Mutating a minibinder against ribosomal RNA small subunit methyltransferase G

A glutamate in a loop, just ahead of a glycine and a leucine, marked the binding site on this target, ribosomal RNA small subunit methyltransferase G from Actinomycetota. Nearby lay a strand with two adjacent acidic residues and the target's N-terminal helix. The binder was a helical protein of 79 residues.

Target sequence: MTNVSRETAVLTAYPEAKTGLTNFARILETTAIERGLLGPGEAPKVWDRHIGNSIVLETLIPEGCSLIDIGTGAGLPGIALGIIRPDLAVRLIEPKQRGVEFLEETINLLGLTNIQIHRARAEEMHGQLVADVVTARAVASVAQLIAWGEPLMEHHGKLVLLKGEKADIELAEAKPTMRKHGLILDEVVFLGEGLLLEPTRAVVLNRK

Starting binder: DEEEVLKFFEENIEFMRNAKDYSARDLQRQFRRFKALFRVLNEPGFSEKFPDIKKDFEKELKKFEKKVKKEMKKAKKKR

In silico complex, binder last:
Amino acid sequence: MTNVSRETAVLTAYPEAKTGLTNFARILETTAIERGLLGPGEAPKVWDRHIGNSIVLETLIPEGCSLIDIGTGAGLPGIALGIIRPDLAVRLIEPKQRGVEFLEETINLLGLTNIQIHRARAEEMHGQLVADVVTARAVASVAQLIAWGEPLMEHHGKLVLLKGEKADIELAEAKPTMRKHGLILDEVVFLGEGLLLEPTRAVVLNRK
Amino acid sequence: DEEEVLKFFEENIEFMRNAKDYSARDLQRQFRRFKALFRVLNEPGFSEKFPDIKKDFEKELKKFEKKVKKEMKKAKKKR
Repeated sequence: MTNVSRETAVLTAYPEAKTGLTNFARILETTAIERGLLGPGEAPKVWDRHIGNSIVLETLIPEGCSLIDIGTGAGLPGIALGIIRPDLAVRLIEPKQRGVEFLEETINLLGLTNIQIHRARAEEMHGQLVADVVTARAVASVAQLIAWGEPLMEHHGKLVLLKGEKADIELAEAKPTMRKHGLILDEVVFLGEGLLLEPTRAVVLNRK
Repeated sequence: DEEEVLKFFEENIEFMRNAKDYSARDLQRQFRRFKALFRVLNEPGFSEKFPDIKKDFEKELKKFEKKVKKEMKKAKKKR
């Protein structure tokens, strides 16, 4: 039985991004781990759990729109999306200097011109930056991500959250926060069927 | 490499063949992705290397499209 590596699956599905994604994977497997932005055990998971998990969000992102990635860390999902979607105007929000240095070096090494970095906490960008799509990986509760992300949404924007198996519990607990921020649940969707080993769960919130 | 690529397309054919219990929106999203994969198969380097899988993929993609249209009609009737 032949097993398909996630590297092969991703590169087959995104042939125009082959060089960019391969170089980013190498940076994640080495520099990101060396600088503590990814754990040492993450190297074998880069193509599935980091790159693959990030790029499948592209199906939720309209052509030519602006995108904010809150607390991007090692550039996930923001850099991965910027590589496969040069049409996006990507903004990375990262508070820690070590993270910003890594992101700047990575963007320069990859030759990316559609990504900007803001060294800030999300709250510091409220009233200063907005985007059509605001995304975040599951580093905080849904309620907290709403508080950080809703003020960064364009008027007709959406918030797209990558969440684990506790998404339903977190959504139930976030209902008062959703009401306070004028957001409604659009969908909980599983992405990456036929590409990922396990689908990625995304929570999509819209303005009322 | 080529064997893995072939297997990747076979896995996606199998997914299309067996997809069940997805919402109309999910199926539409999946259909767009499968159309993008089919465009990859139509590139000269792929189509000449994998003629049988290209034929099978196209057949299953057409069946999948009918499934999407069916679920779209159901979703409209329930509103």

All structures were computed, and every outcome reflects a prediction of the interface rather than a measured affinity. Each round mutated the reference, meaning the best design up to that point.

Round 1. Per the model, K7Q + A36R + K77A probably boosted affinity for the target. On the binder's second helix, A36 had made no lasting contact, whereas arginine reached target Y14, hydrogen-bonded to it and to the A13 backbone, and formed a salt bridge with E58. Binder Q7 lay against target V4 as the lysine had, and position 77 stayed off the interface. The arginine seemed the likeliest contributor, though it was not tested alone. All three mutations entered the reference.

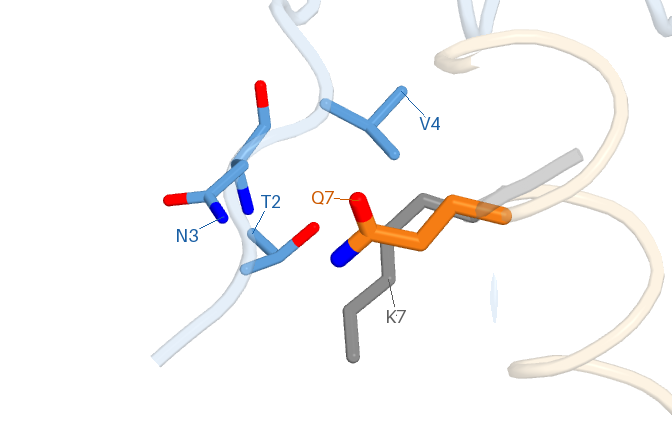
K7Q beside target T2, N3 and V4, with the old side chain gray, the new one orange and the target's residues blue. In every panel, a dashed line is a polar contact in that particular model; the description keeps to bonds found in a majority of the models.

Round 2. Carrying R25M, the binder was predicted to attach far less firmly. R25, on the second helix, had formed salt bridges with target D186 and E187, the acidic pair on the strand. Methionine offered length without charge and made no stable contact, a loss that binder R29's new contact with target V189 apparently could not offset. R25 stayed.

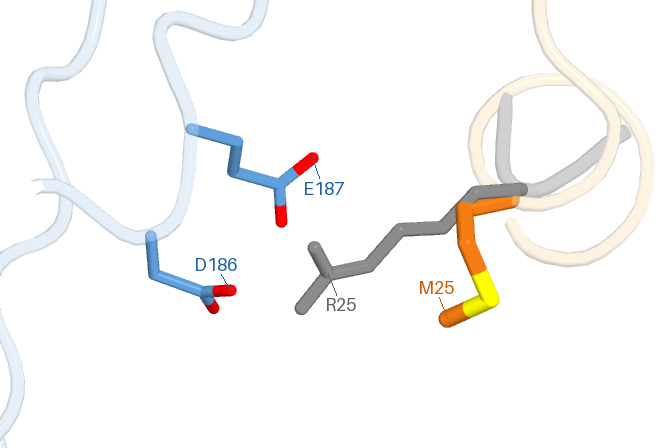
R25M with target D186 and E187.

Round 3. The computed affinity of the V5I variant came out about even with the reference. Valine, on the first helix, only grazed target T8 and T12, and the slightly larger isoleucine did the same. The mutation was not kept.

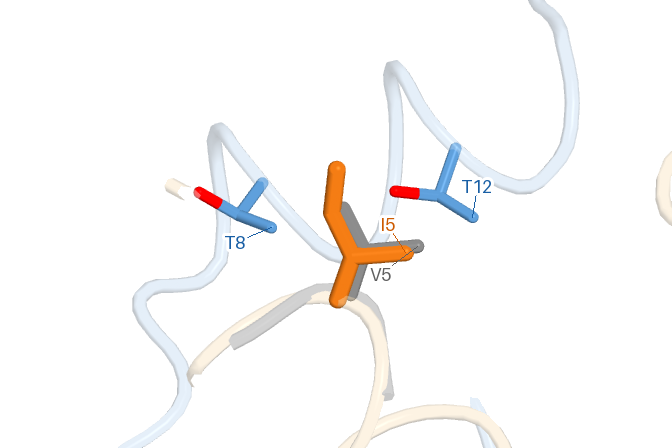
V5I with target T8 and T12.

Round 4. With E4N + Q7Y + R25Y, the modelled grip on the target loosened sharply. Binder E4 had hydrogen-bonded to target S5 and T8, Q7 had touched target V4, and R25 had held the acidic pair. The variant could not be placed reliably, so its contacts could not be read. Losing R25 was a plausible cause, but blame could not be apportioned, and all three were dropped.

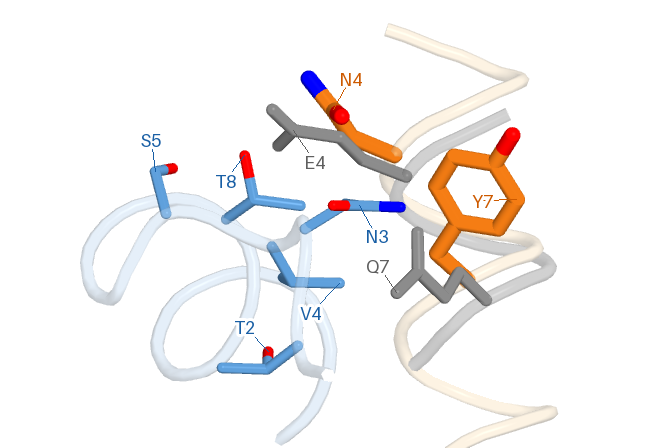
E4N + Q7Y with target T2, N3, V4, S5 and T8.

Round 5. Y22E + R29E + R33K was predicted to be detrimental to binding. In the binder's loop, Y22 gave up its hydrogen bond to target E193 for a like charge beside it. Binder E29 lost arginine's salt bridge to target E187, although it hydrogen-bonded to T59 and touched V189 and L191. Binder K33 preserved the bond to the target's E193 backbone, while R25 lost its bridge to target D186. Adding carboxylates opposite an acidic surface probably hurt, and the set was discarded.

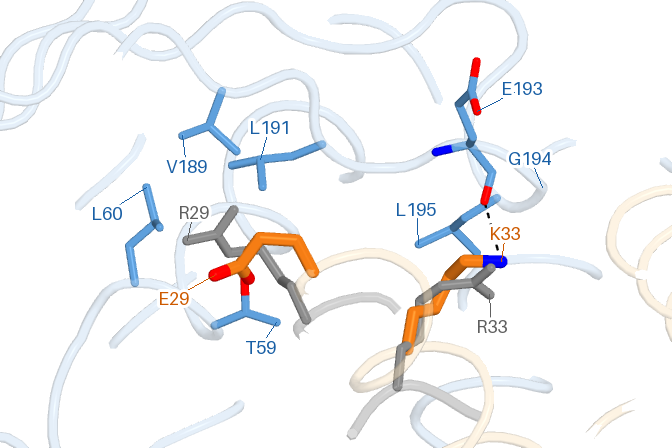
R29E + R33K with target T59, L60, V189, L191 and the E193 to L195 loop.

Round 6. According to the model, D26K probably left affinity about unchanged. The second-helix aspartate had sat unfavorably close to target E187, and lysine instead formed a salt bridge with E193. However, binder Y22 lost its hold on that same glutamate, so amid other small shifts one partner may simply have displaced another. The reference kept D26.

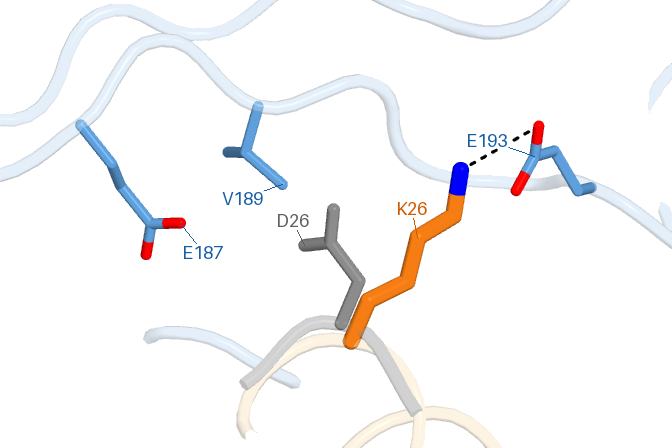
D26K with target E187, V189 and E193.

Round 7. With E4P + V40A + F46Y, the binder was expected to attach much more weakly. Proline lost E4's hydrogen bonds and only brushed target T2 and V4. Alanine gave up V40's contact with target P15, and Y46, on the third helix, gained just a glancing touch of target T12. Either loss could have mattered, and none of the mutations was retained.

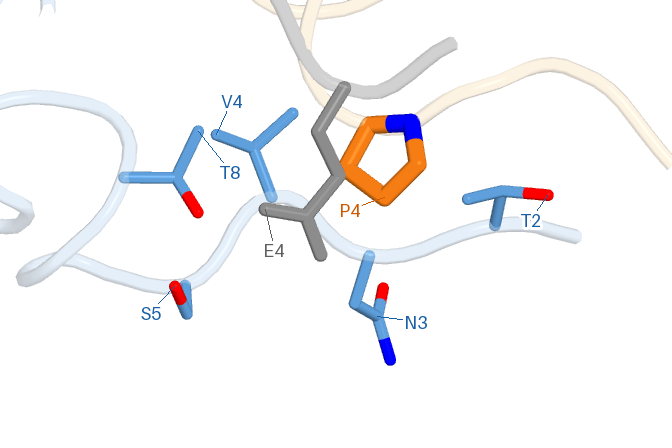
E4P with target T2, N3, V4, S5 and T8.

Round 8. The predicted affinity of the F8L variant fell far behind the reference. F8, on the first helix, had nestled among target V4, A9, T12 and L195. Leucine kept the first three but no longer reached L195, which suggested that the larger ring was needed to span the target's N-terminal helix and its loop. F8 stayed.

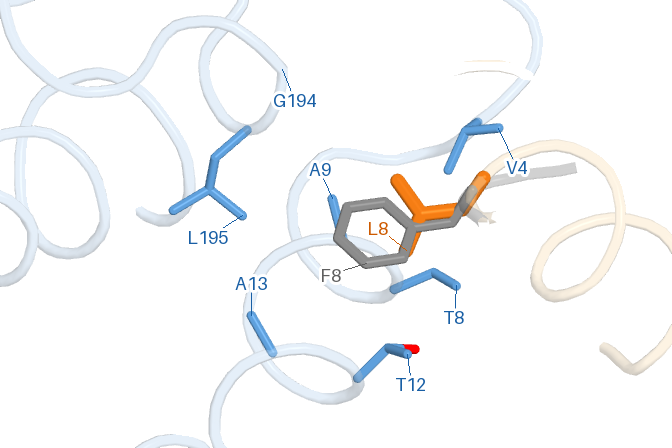
F8L with target V4, A9, T12, L195 and their neighbors.

Round 9. The modelled grip of the Y22K variant neither tightened nor loosened appreciably. Tyrosine had rested against target E193 and hydrogen-bonded to it, and lysine substituted a salt bridge. The two seemed comparable ways of meeting that carboxylate, and the reference kept its tyrosine.

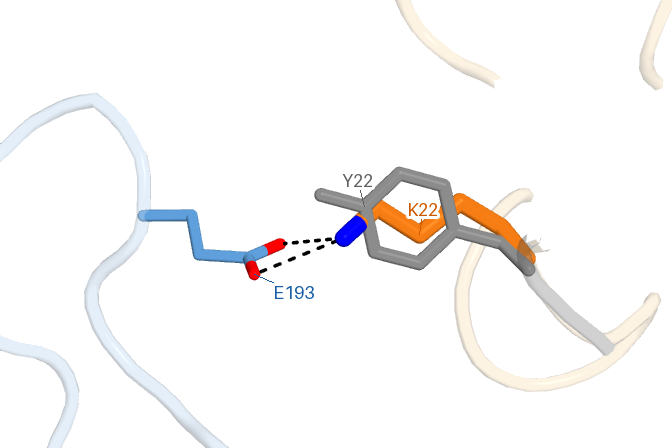
Y22K with target E193.

Round 10. E4F was predicted to be strongly detrimental to binding. The glutamate had contacted target V4 and T8 and hydrogen-bonded to S5 and T8. Phenylalanine kept only the V4 contact, and a ring with no polar group presumably made a poor partner for those hydroxyls. It was rejected.

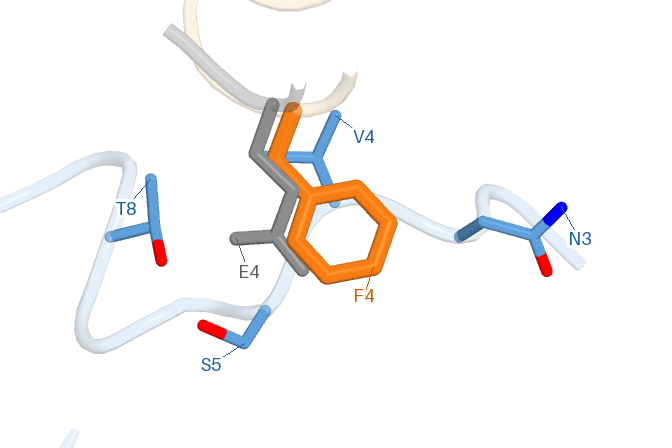
E4F with target N3, V4, S5 and T8.

Round 11. Per the model, R25G probably lowered affinity. Like methionine, glycine forfeited the salt bridges to target D186 and E187, again pointing to a need for positive charge. The contacts did not explain why glycine cost less than methionine. R25 remained.

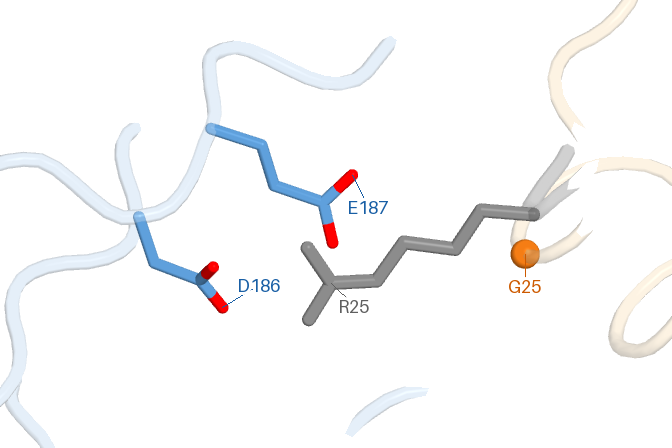
R25G with target D186 and E187.

Round 12. Carrying E4Y + Y22F + R29L, the binder was predicted to attach about as firmly as the reference. Y4 exchanged the glutamate's hydrogen bonds for contact with target N3, and F22 leaned on target E193 without bonding to it. L29 lost the bridge to target E187 but settled against L60, V189 and L191, while binder D26 bonded to the target's F190 backbone. These gains may have balanced the polar losses. The set was not adopted.

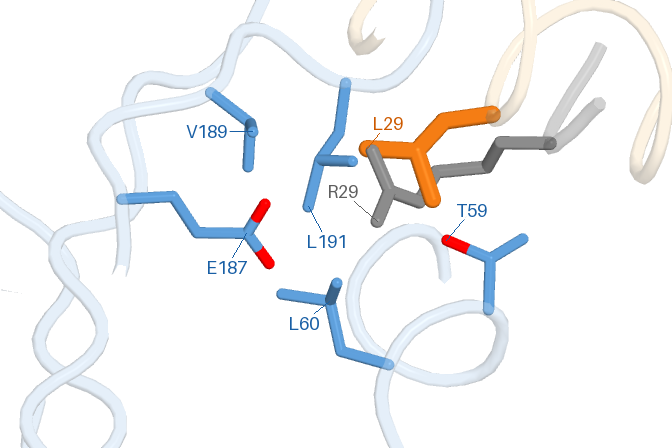
R29L with target T59, L60, E187, V189 and L191.

Round 13. The computed affinity of the F15L variant came out ahead of the reference. Both side chains, on the first helix, lay against target E193. With leucine, binder Q30 gained a hydrogen bond to the E193 backbone and binder R33 touched target G194, so the smaller residue perhaps let the loop sit more snugly. F15L was carried forward.

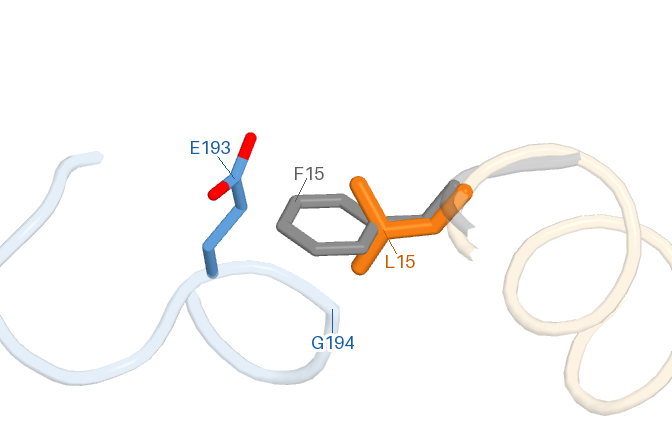
F15L with target E193 and G194.

Round 14. With D26K + R33F, the predicted grip tightened. K26 again traded repulsion near target E187 for a salt bridge to E193. F33 lost arginine's bond to the target's E193 backbone but covered L195 as well as G194, a nonpolar surface suited to a ring. Binder R32 also bonded to the target's T59 backbone, and R36 gained a bridge to target E16. D26K alone had been neutral, which hinted at F33 or the combination, but that test preceded F15L. Both joined the reference.

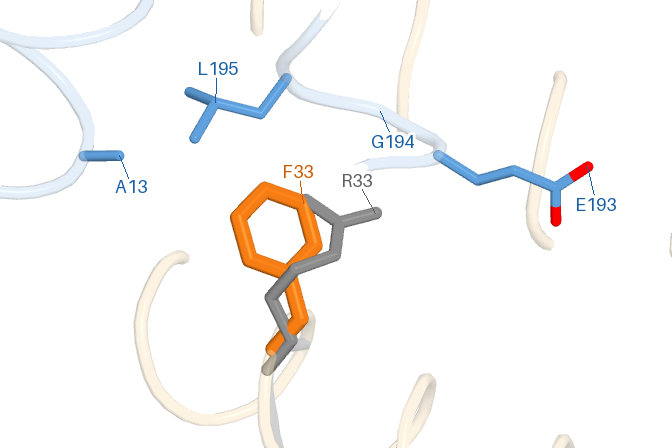
R33F with target A13, E193, G194 and L195.

Round 15. E11I + R25K + E43M was predicted to be roughly neutral for binding. I11 swapped a hydrogen bond to target T2 for contact with M1, and binder M43 made fuller contact with target P15. K25 kept both salt bridges to target D186 and E187, consistent with charge being what mattered there. None was kept.

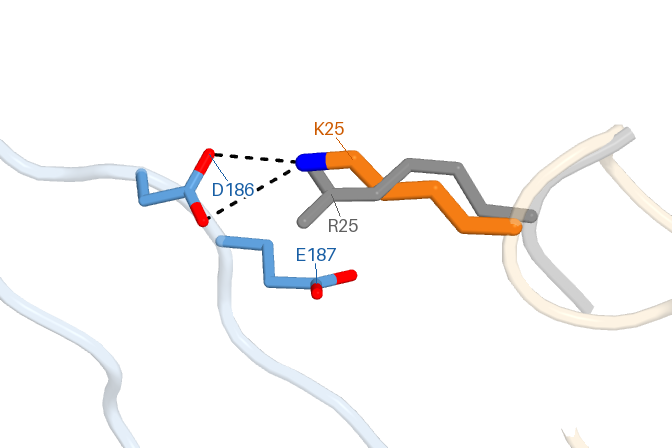
R25K with target D186 and E187.

Round 16. In the model, E4Y + R32M probably made little difference to affinity. Y4 again left target S5 and T8 for N3, and M32 lost arginine's bond to the target's T59 backbone. Tyrosine had now twice been tolerated, alongside other mutations, where phenylalanine alone fared badly, a difference that lost hydrogen bonds could not explain. The reference stood.

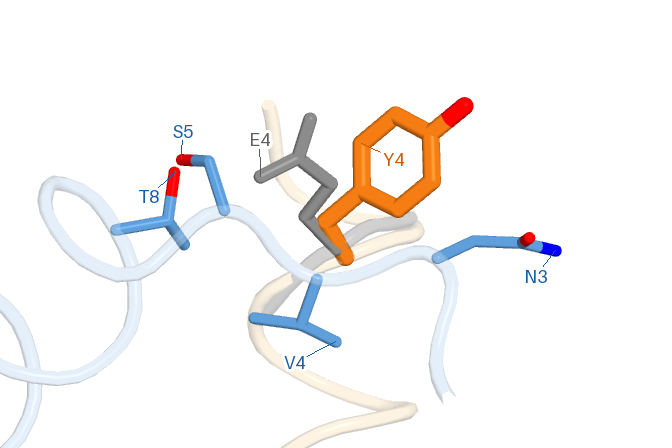
E4Y with target N3, V4, S5 and T8.

The best design overall came from round 14 and carried K7Q + F15L + D26K + R33F + A36R + K77A. It was predicted to bind far better than the starting binder, with a confidently modelled interface.

Final binder: DEEEVLQFFEENIELMRNAKDYSARKLQRQFRFFKRLFRVLNEPGFSEKFPDIKKDFEKELKKFEKKVKKEMKKAKAKR

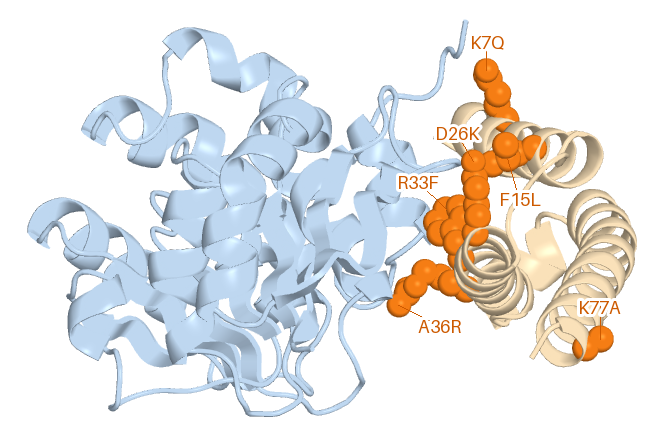
The final complex, with the target pale blue, the binder pale orange and side chains that differ from the start as orange spheres.

For this target, the predictions favored a positive charge at binder position 25, arginine or apparently lysine, facing target D186 and E187. They favored phenylalanine at binder position 8, reaching from the target's N-terminal helix to L195. Glutamate at binder position 4 suited target S5 and T8, although tyrosine appeared tolerable. Around the target's E193 to L195 loop, they preferred leucine at binder position 15 and accepted tyrosine or lysine at 22. Lysine at 26 with phenylalanine at 33 was favored as a pair, and arginine at 36, reaching target A13, Y14 and E16, as part of a set. The changes to avoid were an uncharged residue at 25, shrinking F8 to leucine, phenylalanine at 4 and, probably, new acidic side chains facing target E187 and E193.